The target was ubiquitin conjugation factor E4 A, a U-box protein involved in building ubiquitin chains. Its site combined a hydrophobic patch, formed largely by loops, with a rim of charged and polar residues.

Target sequence: MTNIKHNRSTYFFVINTVKIKTHIIAVQQKENDAVYDDAPDEYLDPITSTLMVDPVMLPSSRQIIDRSTIARHLLSDQTDPFNRNPLRMQDVIPQSELKQEIEQWKMSRHRQQS

Starting antibody Fv: VH: QVQLQESGPGLVKPSETLSLTCTVSGGSIKSRIYWWGWIRQPPGKGLEWIGSISYNGLTEYNPSLKSRVTISVDTSKNQFSLKMNSMTAADTAVYYCARIRLRISKATLFVLPAYFDYWGQGTLVTVSS VL: QSALTQPPSVSGAPGQRVAISCTGSSANIGAGYDVHWYQQLPRTAPKLLIYGDDIRPSGVPDRFSGSQSGTSASLVITGLQPEDEADYFCQSWDDSLDAIVFGTGTKVTVL

In silico complex, binder last:
């Protein structure tokens, strides 16, 4: 498991595992992908480039990412994907202010549609 | 569209420190989906990645240069900067700043600085006494 | 020795097809890292041409295409035009160098 960067069989196994678990989560995020293509960059997940639903901060890299994205990564590798330091799901820091900002932006955008 | 512009001295004396600044306009350096990088090109030669930085200061450096390079970001000015110590004639080059998209490595599943989607026009830095 | 090697030059007449190779190793392209391509017109900054092996950004003509196989990648220009005369660089990640690496560069001449 520790030498996965040179093993294509391990790579395909990890990707397939992520895809199975992503199916469970994908229904929750379908609304995101279809509606919010004009979102400000600061509201987007840095890996998927989709609107964050539940932003969290990673404690060591201090990167902000959607909870669903980091949860999927941690099923495969218990590291911060940005600096490779150890990371557990319980250590992520919810970003309640940013979450409220995103929700308010979503509501203000709907009001502006005629 | 986002635009990047390098600024700094065009002439540096041997053994001294190069200091360059890149000003970002038409977009925010606070973006969570972009990193910001420095690349150089000696006259008539190829490209060399120097290093990259996120809005919150996470850095990646070319190991061949890391001992003498510092990249920093100033989000209040929408700028990022390069300092390179101990300049020699071999460091004479055009220096570019650029915006970077990230991608997940297919091999390791880690996030890596990947490709440069917008470049500044470049600034020639000559190292001469 | 460069991590990504390209031919120094290629040439073709207008309308012809030219191909530019980017030869890597198991430490870079062969490890599964994406290949990106840049066009550098004379006395200008590089411009992104292809990313993710084969994806064209908006505004890049469809006569440019990229591919990857094994430890190598290729950029193909069909319907060669005078404005395609430029230097072309591939780029990837190298595990041995722990760095972004660029190819040695290829000058395309339109005859």
């Amino acid at each position: 498991m520790t030498n996965i960067k040179h093993n294509r069989s391990t790579y395909f196994f990890v990707i397939n595992t992520v895809k199975i678990k992503t199916h469970i989560i994908a229904v929750q995020q379908k609304e995101n992908d279809a509606v919010y293509d004009d979102a400000p960059d600061e509201y987007l997940d840095p890996i998927t480039s989709t609107l964050m639903v539940d932003p969290v901060m990673l404690p060591s890299s201090r990167q902000i990412i959607d909870r669903s994205t980091i949860a999927r990564h941690l099923l495969s590798d218990q590291t911060d994907p940005f600096n490779r330091n150890p990371l557990r799901m319980q250590d992520v820091i919810p970003q309640s202010e940013l979450k409220q900002e995103i929700e308010q932006w979503k509501m203000s955008r709907h009001r502006q549609q005629s | 569209q986002v635009q990047l512009q390098e600024s700094g001295p065009g002439l540096v004396k041997p053994s001294e420190t190069l200091s360059l600044t890149c000003t970002v306009s038409g977009g925010s350096i606070k973006s969570r989906i972009y990193w910001w990088g420095w690349i150089r090109q000696p006259p008539g030669k190829g490209l060399e990645w120097i290093g990259s930085i996120s809005y919150n200061g996470l850095t990646e450096y070319n190991p061949s240069l890391k001992s003498r390079v510092t990249i920093s970001v100033d989000t209040s000015k929408n700028q990022f900067s390069l300092k390179m110590n101990s300049m020699t004639a071999a460091d004479t080059a055009v220096y570019y700043c650029a915006r970077i998209r990230l991608r997940i490595s297919k091999a390791t599943l880690f996030v890596l600085p990947a490709y440069f989607d917008y470049w500044g026009q470049g600034t020639l830095v000559t190292v001469s006494s | 020795q460069s991590a990504l090697t390209q031919p120094p030059s290629v040439s073709g007449a207008p309308g012809q097809r030219v191909a530019i190779s980017c030869t890597g190793s198991s430490a870079n392209i062969g490890a599964g890292y994406d290949v990106h391509w840049y066009q550098q017109l004379p006395r200008t900054a590089p411009k992104l041409l292809i990313y993710g092996d084969d994806i064209r950004p908006s505004g890049v003509p469809d006569r440019f295409s990229g591919s990857q196989s094994g430890t190598s990648a290729s950029l193909v220009i069909t319907g060669l035009q005078p404005e395609d005369e430029a230097d072309y660089f591939c780029q990837s990640w190298d595990d041995s160098l722990d760095a972004i690496v660029f190819g040695t560069g290829t000058k395309v001449t339109v005859l």

Every structure and binding outcome here was computed, not measured. Numbering runs sequentially along each chain, without an antibody scheme, and VH or VL marks the binder's residues.

Initially, CDR-H1 lay against target Asp41, Glu42 and Leu44, CDR-H2 hydrogen-bonded to target Ser61 through Gln63, and CDR-H3 covered target Ile47, Pro81, Phe82 and Arg84. Each step mutated the best design so far, the incumbent, and was judged against it.

## Step 1: VH Arg32Ser + Asn56Tyr

In CDR-H1, Arg32 hydrogen-bonded to the backbone of target Glu42 and rested against Ile64. In CDR-H2, Asn56 bonded to target Gln63 and the backbone of Ser61 and Arg62. For predicted binding, the pair was very harmful. No reliable pose emerged, and with two hydrogen-bonding residues changed together, this step could not apportion the loss.

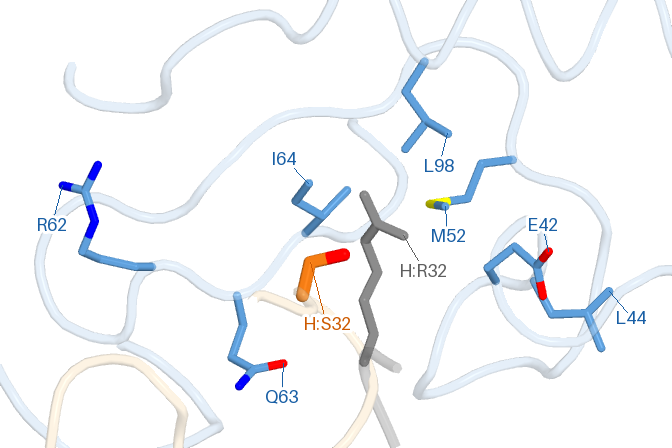
VH Arg32Ser is shown near target Glu42 and Ile64, with the old side chain gray, the new one orange and target residues blue. Dashes in these pictures mark polar contacts in a single prediction; the text counts only contacts that most of the models share.

## Step 2: VH Arg101Ile + Lys106Pro

In CDR-H3, Arg101 hydrogen-bonded to target Ser49, while Lys106 had no lasting contact. Under this variant, the modelled interaction was favoured, and both mutations were kept. Neither new residue held a target contact, but VH Trp35 now met target Phe82. Branched isoleucine and rigid proline may have adjusted the loop, though the contacts did not establish this.

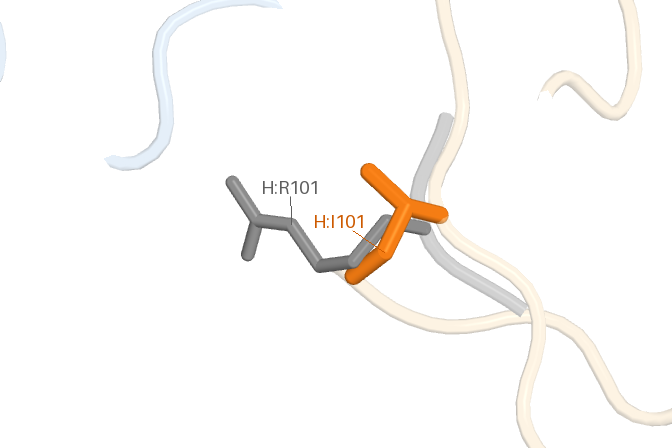
VH Arg101Ile is shown, with no target residue near enough to draw.

## Step 3: VH Ser54Tyr + Leu112Met

Ser54 in CDR-H2 hydrogen-bonded to target Gln63, and Leu112 in CDR-H3 grazed target Arg84. The predicted interaction lost strength against the incumbent. The variant could not be placed with confidence; one possibility was that tyrosine was too bulky for serine's place beside Gln63.

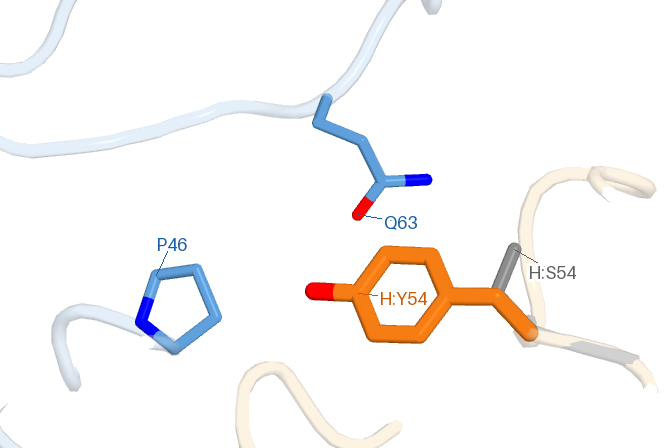
VH Ser54Tyr is shown with target Pro46 and Gln63.

## Step 4: VH Arg32Leu + VL Asp53Glu

VH Arg32 bonded to the target's Glu42 backbone and lay against Glu42 and Ile64, whereas VL Asp53, in CDR-L2, had no stable contact. The variant behaved in the model as a severely compromised binder, with no dependable pose. Leucine's side chain cannot hydrogen-bond, which made it a likelier cause than the conservative VL mutation.

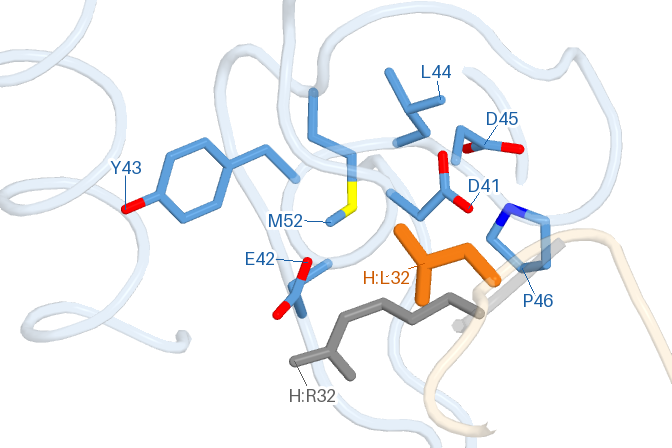
VH Arg32Leu is shown beside target Asp41 through Pro46.

## Step 5: VH Tyr34Met + Phe110Leu

Tyr34 in CDR-H1 brushed target Asp41, and Phe110 in CDR-H3 sat against target Pro81 and Arg84. Compared with the incumbent, predicted binding was far worse. The pose was uncertain. A flat aromatic ring can lie against proline and arginine in a way leucine may not have matched, but the tyrosine could also have mattered.

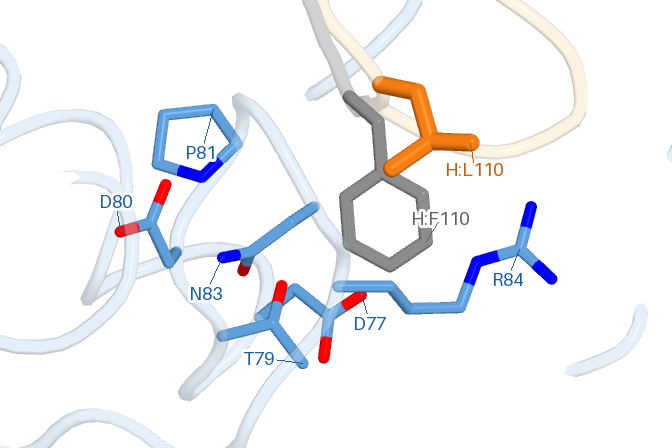
VH Phe110Leu is shown with target residues including Pro81 and Arg84.

## Step 6: VH Ser31Arg + Leu109Lys

Ser31 in CDR-H1 touched and hydrogen-bonded to target Asp41, while Leu109 in CDR-H3 skimmed target His73, Ser76 and Pro81. What these mutations did was lower predicted affinity sharply. No trustworthy pose showed why, although two long, positive side chains may have been hard to accommodate.

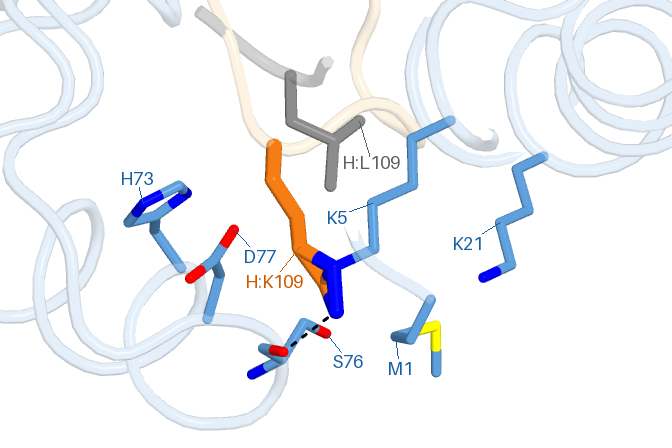
VH Leu109Lys is shown near target Lys5, Lys21, His73 and Ser76.

## Step 7: VH Ala114Arg

Ala114 in CDR-H3 made no persistent contact with the target. For computed binding, this single mutation was very harmful, and it left no reliable pose. A large charged residue perhaps disturbed the loop's own packing, an indirect way to damage an interface.

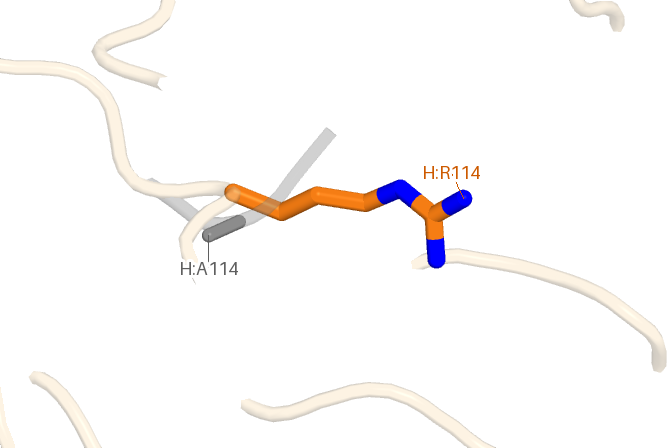
VH Ala114Arg is shown, with no target residue within drawing range.

## Step 8: VH Leu102Phe + Ala107Val

In CDR-H3, Leu102 only just reached target Pro46, and Ala107 had no regular target partner. Under this variant, the predicted interaction was favoured, so it became the incumbent. VH Phe102 now lay against Pro46, while Val107 still had no partner. Aromatic packing on proline was the likelier explanation, though neither mutation was tested alone.

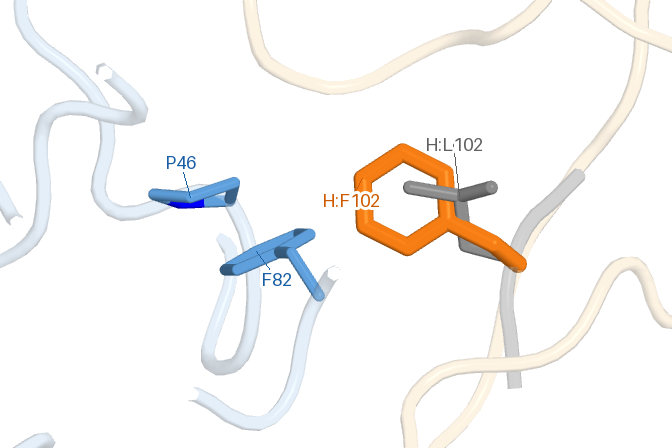
VH Leu102Phe is shown with target Pro46 and Phe82.

## Step 9: VH Arg32Ser + VL Asp53Thr

VH Arg32 still held the target's Glu42 backbone and touched Ile64, and VL Asp53 remained unengaged. The modelled interaction roughly kept the strength of the incumbent, which stayed in place.

In a shifted pose, VH Ser32 bonded to the backbone of target Asp41 and Leu44 and touched Glu42; VL Thr53 found no partner. VH Phe110 gained contact with target Pro81, while VH Asn56 lost its bond to target Ser61. Serine apparently offered another way to hold the backbone, which cast suspicion on Asn56Tyr in step 1, albeit in a different background.

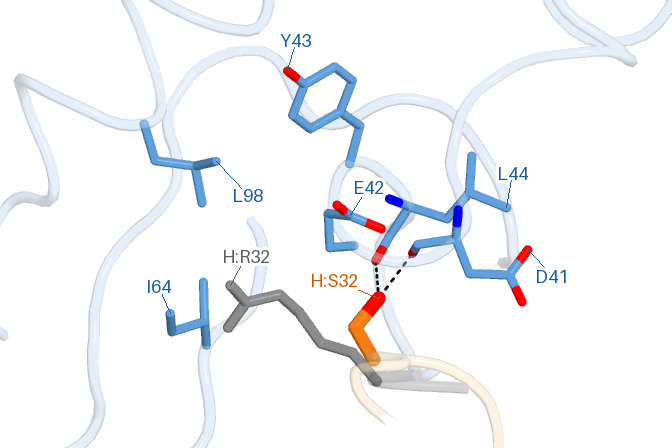
VH Arg32Ser is shown near target Asp41, Glu42, Leu44 and Ile64.

## Step 10: VH Ser31Arg + Phe110His

VH Ser31 bonded to target Asp41, and VH Phe110 rested on target Thr79 and Arg84. The variant behaved in prediction as a badly compromised binder.

VH Arg31 formed a salt bridge with Asp41, but the pose moved and VH His110 merely grazed target Asp77. VH Ile33 exchanged target Asp41 for Pro46, and VH Glu60 lost its salt bridge to Arg84. The new charge pair seemingly could not repay the losses around Arg84.

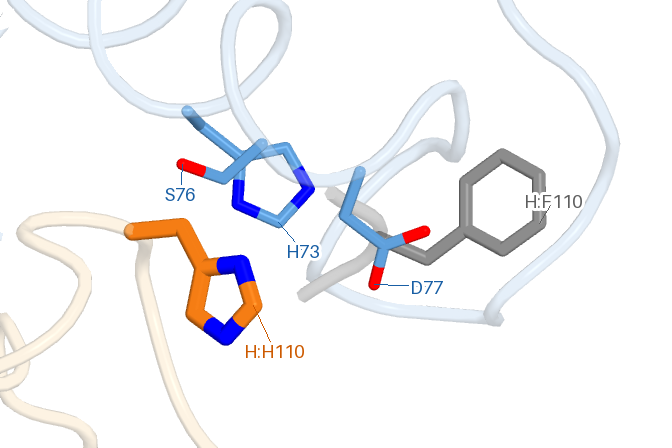
VH Phe110His is shown with target His73, Ser76 and Asp77.

## Step 11: VH Arg32Lys + Tyr34Arg

VH Arg32 engaged target Glu42 and Ile64, while VH Tyr34 lightly touched target Asp41. Against the incumbent, computed binding came out far worse. VH Lys32 kept only the Ile64 contact, VH Arg34 scarcely reached Asp41, and VH Ile33 gained target Pro46. Positive charge thus seemed no substitute for the backbone hydrogen bond, although losing the tyrosine may have contributed.

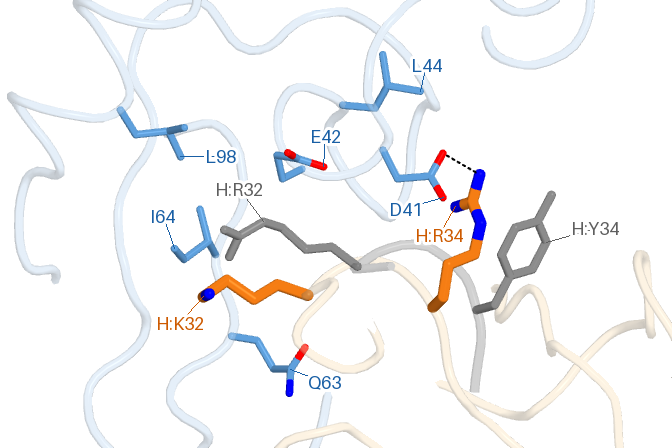
VH Arg32Lys + Tyr34Arg is shown near target Asp41, Glu42 and Ile64.

## Step 12: VH Tyr55Gln

Tyr55 in CDR-H2 made glancing contact with target Arg62 and Gln63. The mutation's effect was to raise predicted affinity, and it was carried forward. VH Gln55 only brushed Gln63, the pose shifted, and VH Leu58 lost contact with target Phe82. These contacts did not explain the gain.

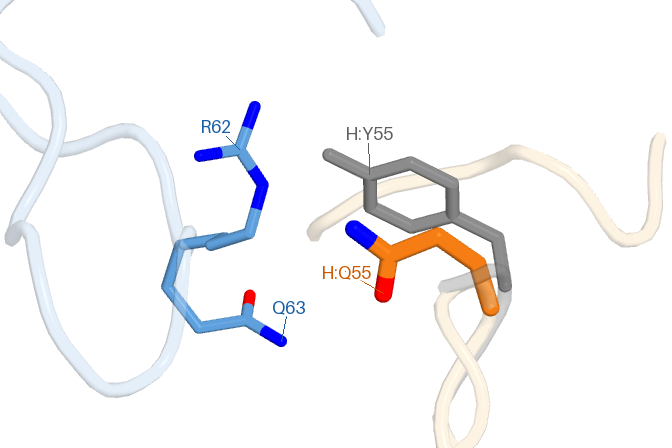
VH Tyr55Gln is shown with target Arg62 and Gln63.

## Step 13: VH Ile33Trp + Phe110Ser

Ile33 in CDR-H1 fitted against target Asp41 and Leu44, and VH Phe110 against target Arg84. For expected binding, the pair was very harmful. No pose was convincing. Tryptophan may have crowded one contact, while serine was probably too small to maintain the other.

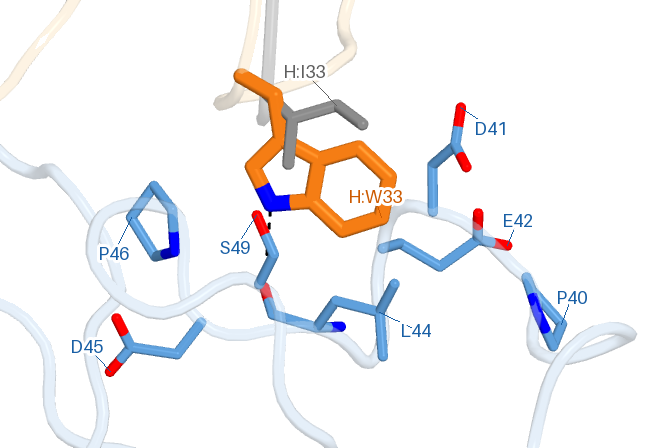
VH Ile33Trp is shown near target Asp41, Leu44 and Pro46.

## Step 14: VH Ser31Pro + Trp35Phe

In CDR-H1, Ser31 hydrogen-bonded to target Asp41 and Trp35 leaned on target Phe82. Under this variant, the modelled interaction was favoured, and both mutations were retained.

In the shifted pose, VH Pro31 lay against target Asp41 and Glu42, and VH Tyr34 took over hydrogen bonding to Asp41. VH Phe35 hardly reached Phe82, but VH Phe102 now met it. Neighbours appeared to replace the surrendered contacts, and neither mutation could be credited alone.

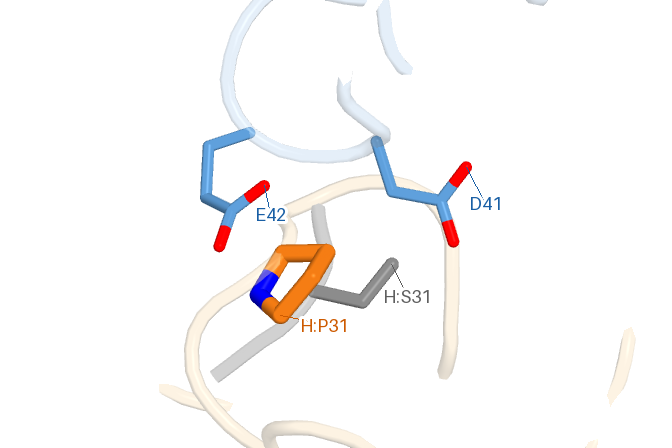
VH Ser31Pro is shown with target Asp41 and Glu42.

## The resulting design

The best design came from step 14 and was predicted to bind far better than the start. It carried VH Ser31Pro + Trp35Phe + Tyr55Gln + Arg101Ile + Leu102Phe + Lys106Pro + Ala107Val, with VL unchanged.

Final sequence: VH: QVQLQESGPGLVKPSETLSLTCTVSGGSIKPRIYFWGWIRQPPGKGLEWIGSISQNGLTEYNPSLKSRVTISVDTSKNQFSLKMNSMTAADTAVYYCARIIFRISPVTLFVLPAYFDYWGQGTLVTVSS VL: QSALTQPPSVSGAPGQRVAISCTGSSANIGAGYDVHWYQQLPRTAPKLLIYGDDIRPSGVPDRFSGSQSGTSASLVITGLQPEDEADYFCQSWDDSLDAIVFGTGTKVTVL

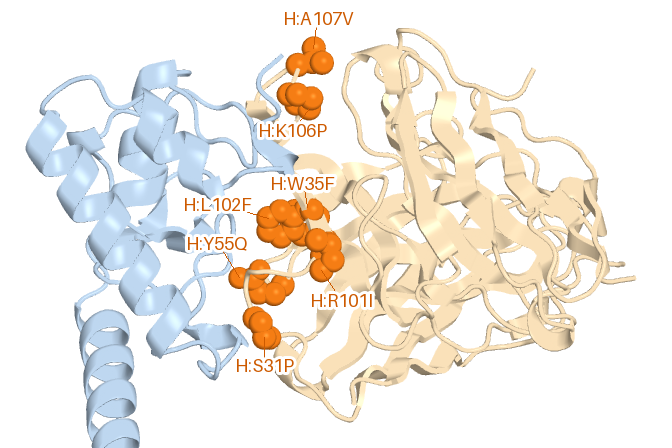
The whole final complex is shown with the target pale blue, the binder pale orange and side chains differing from the start as orange spheres.

VH carried this confidently modelled interface. Over the target's hydrophobic patch, the predictions favoured nonpolar side chains: VH Phe102 on Pro46 and Phe82, VH Ile104 on Ile47, and VH Val111 on Pro81 and Phe82, with a backbone hydrogen bond to Pro81. VH Leu58 again reached target Phe82, and VH Leu109 lay on target Ser76 and Asp77. Target Arg84 seemed to suit phenylalanine at VH 110, since every replacement fared far worse, though always alongside another mutation.

At the target's rim, the predictions favoured close fit and hydrogen bonds: compact VH Pro31 and Ile33 against Asp41, VH Tyr34 bonded to it, VH Asn56 holding Ser61 through Gln63, and arginine or serine at VH 32 reaching the backbone. Glutamine was preferred to tyrosine at VH 55. The predictions disfavoured arginine at VH 114 and, on the weaker evidence of paired mutations, large aromatics at VH 33, 54 or 56, leucine or lysine at VH 32, and new positive charges at VH 31, 34 or 109.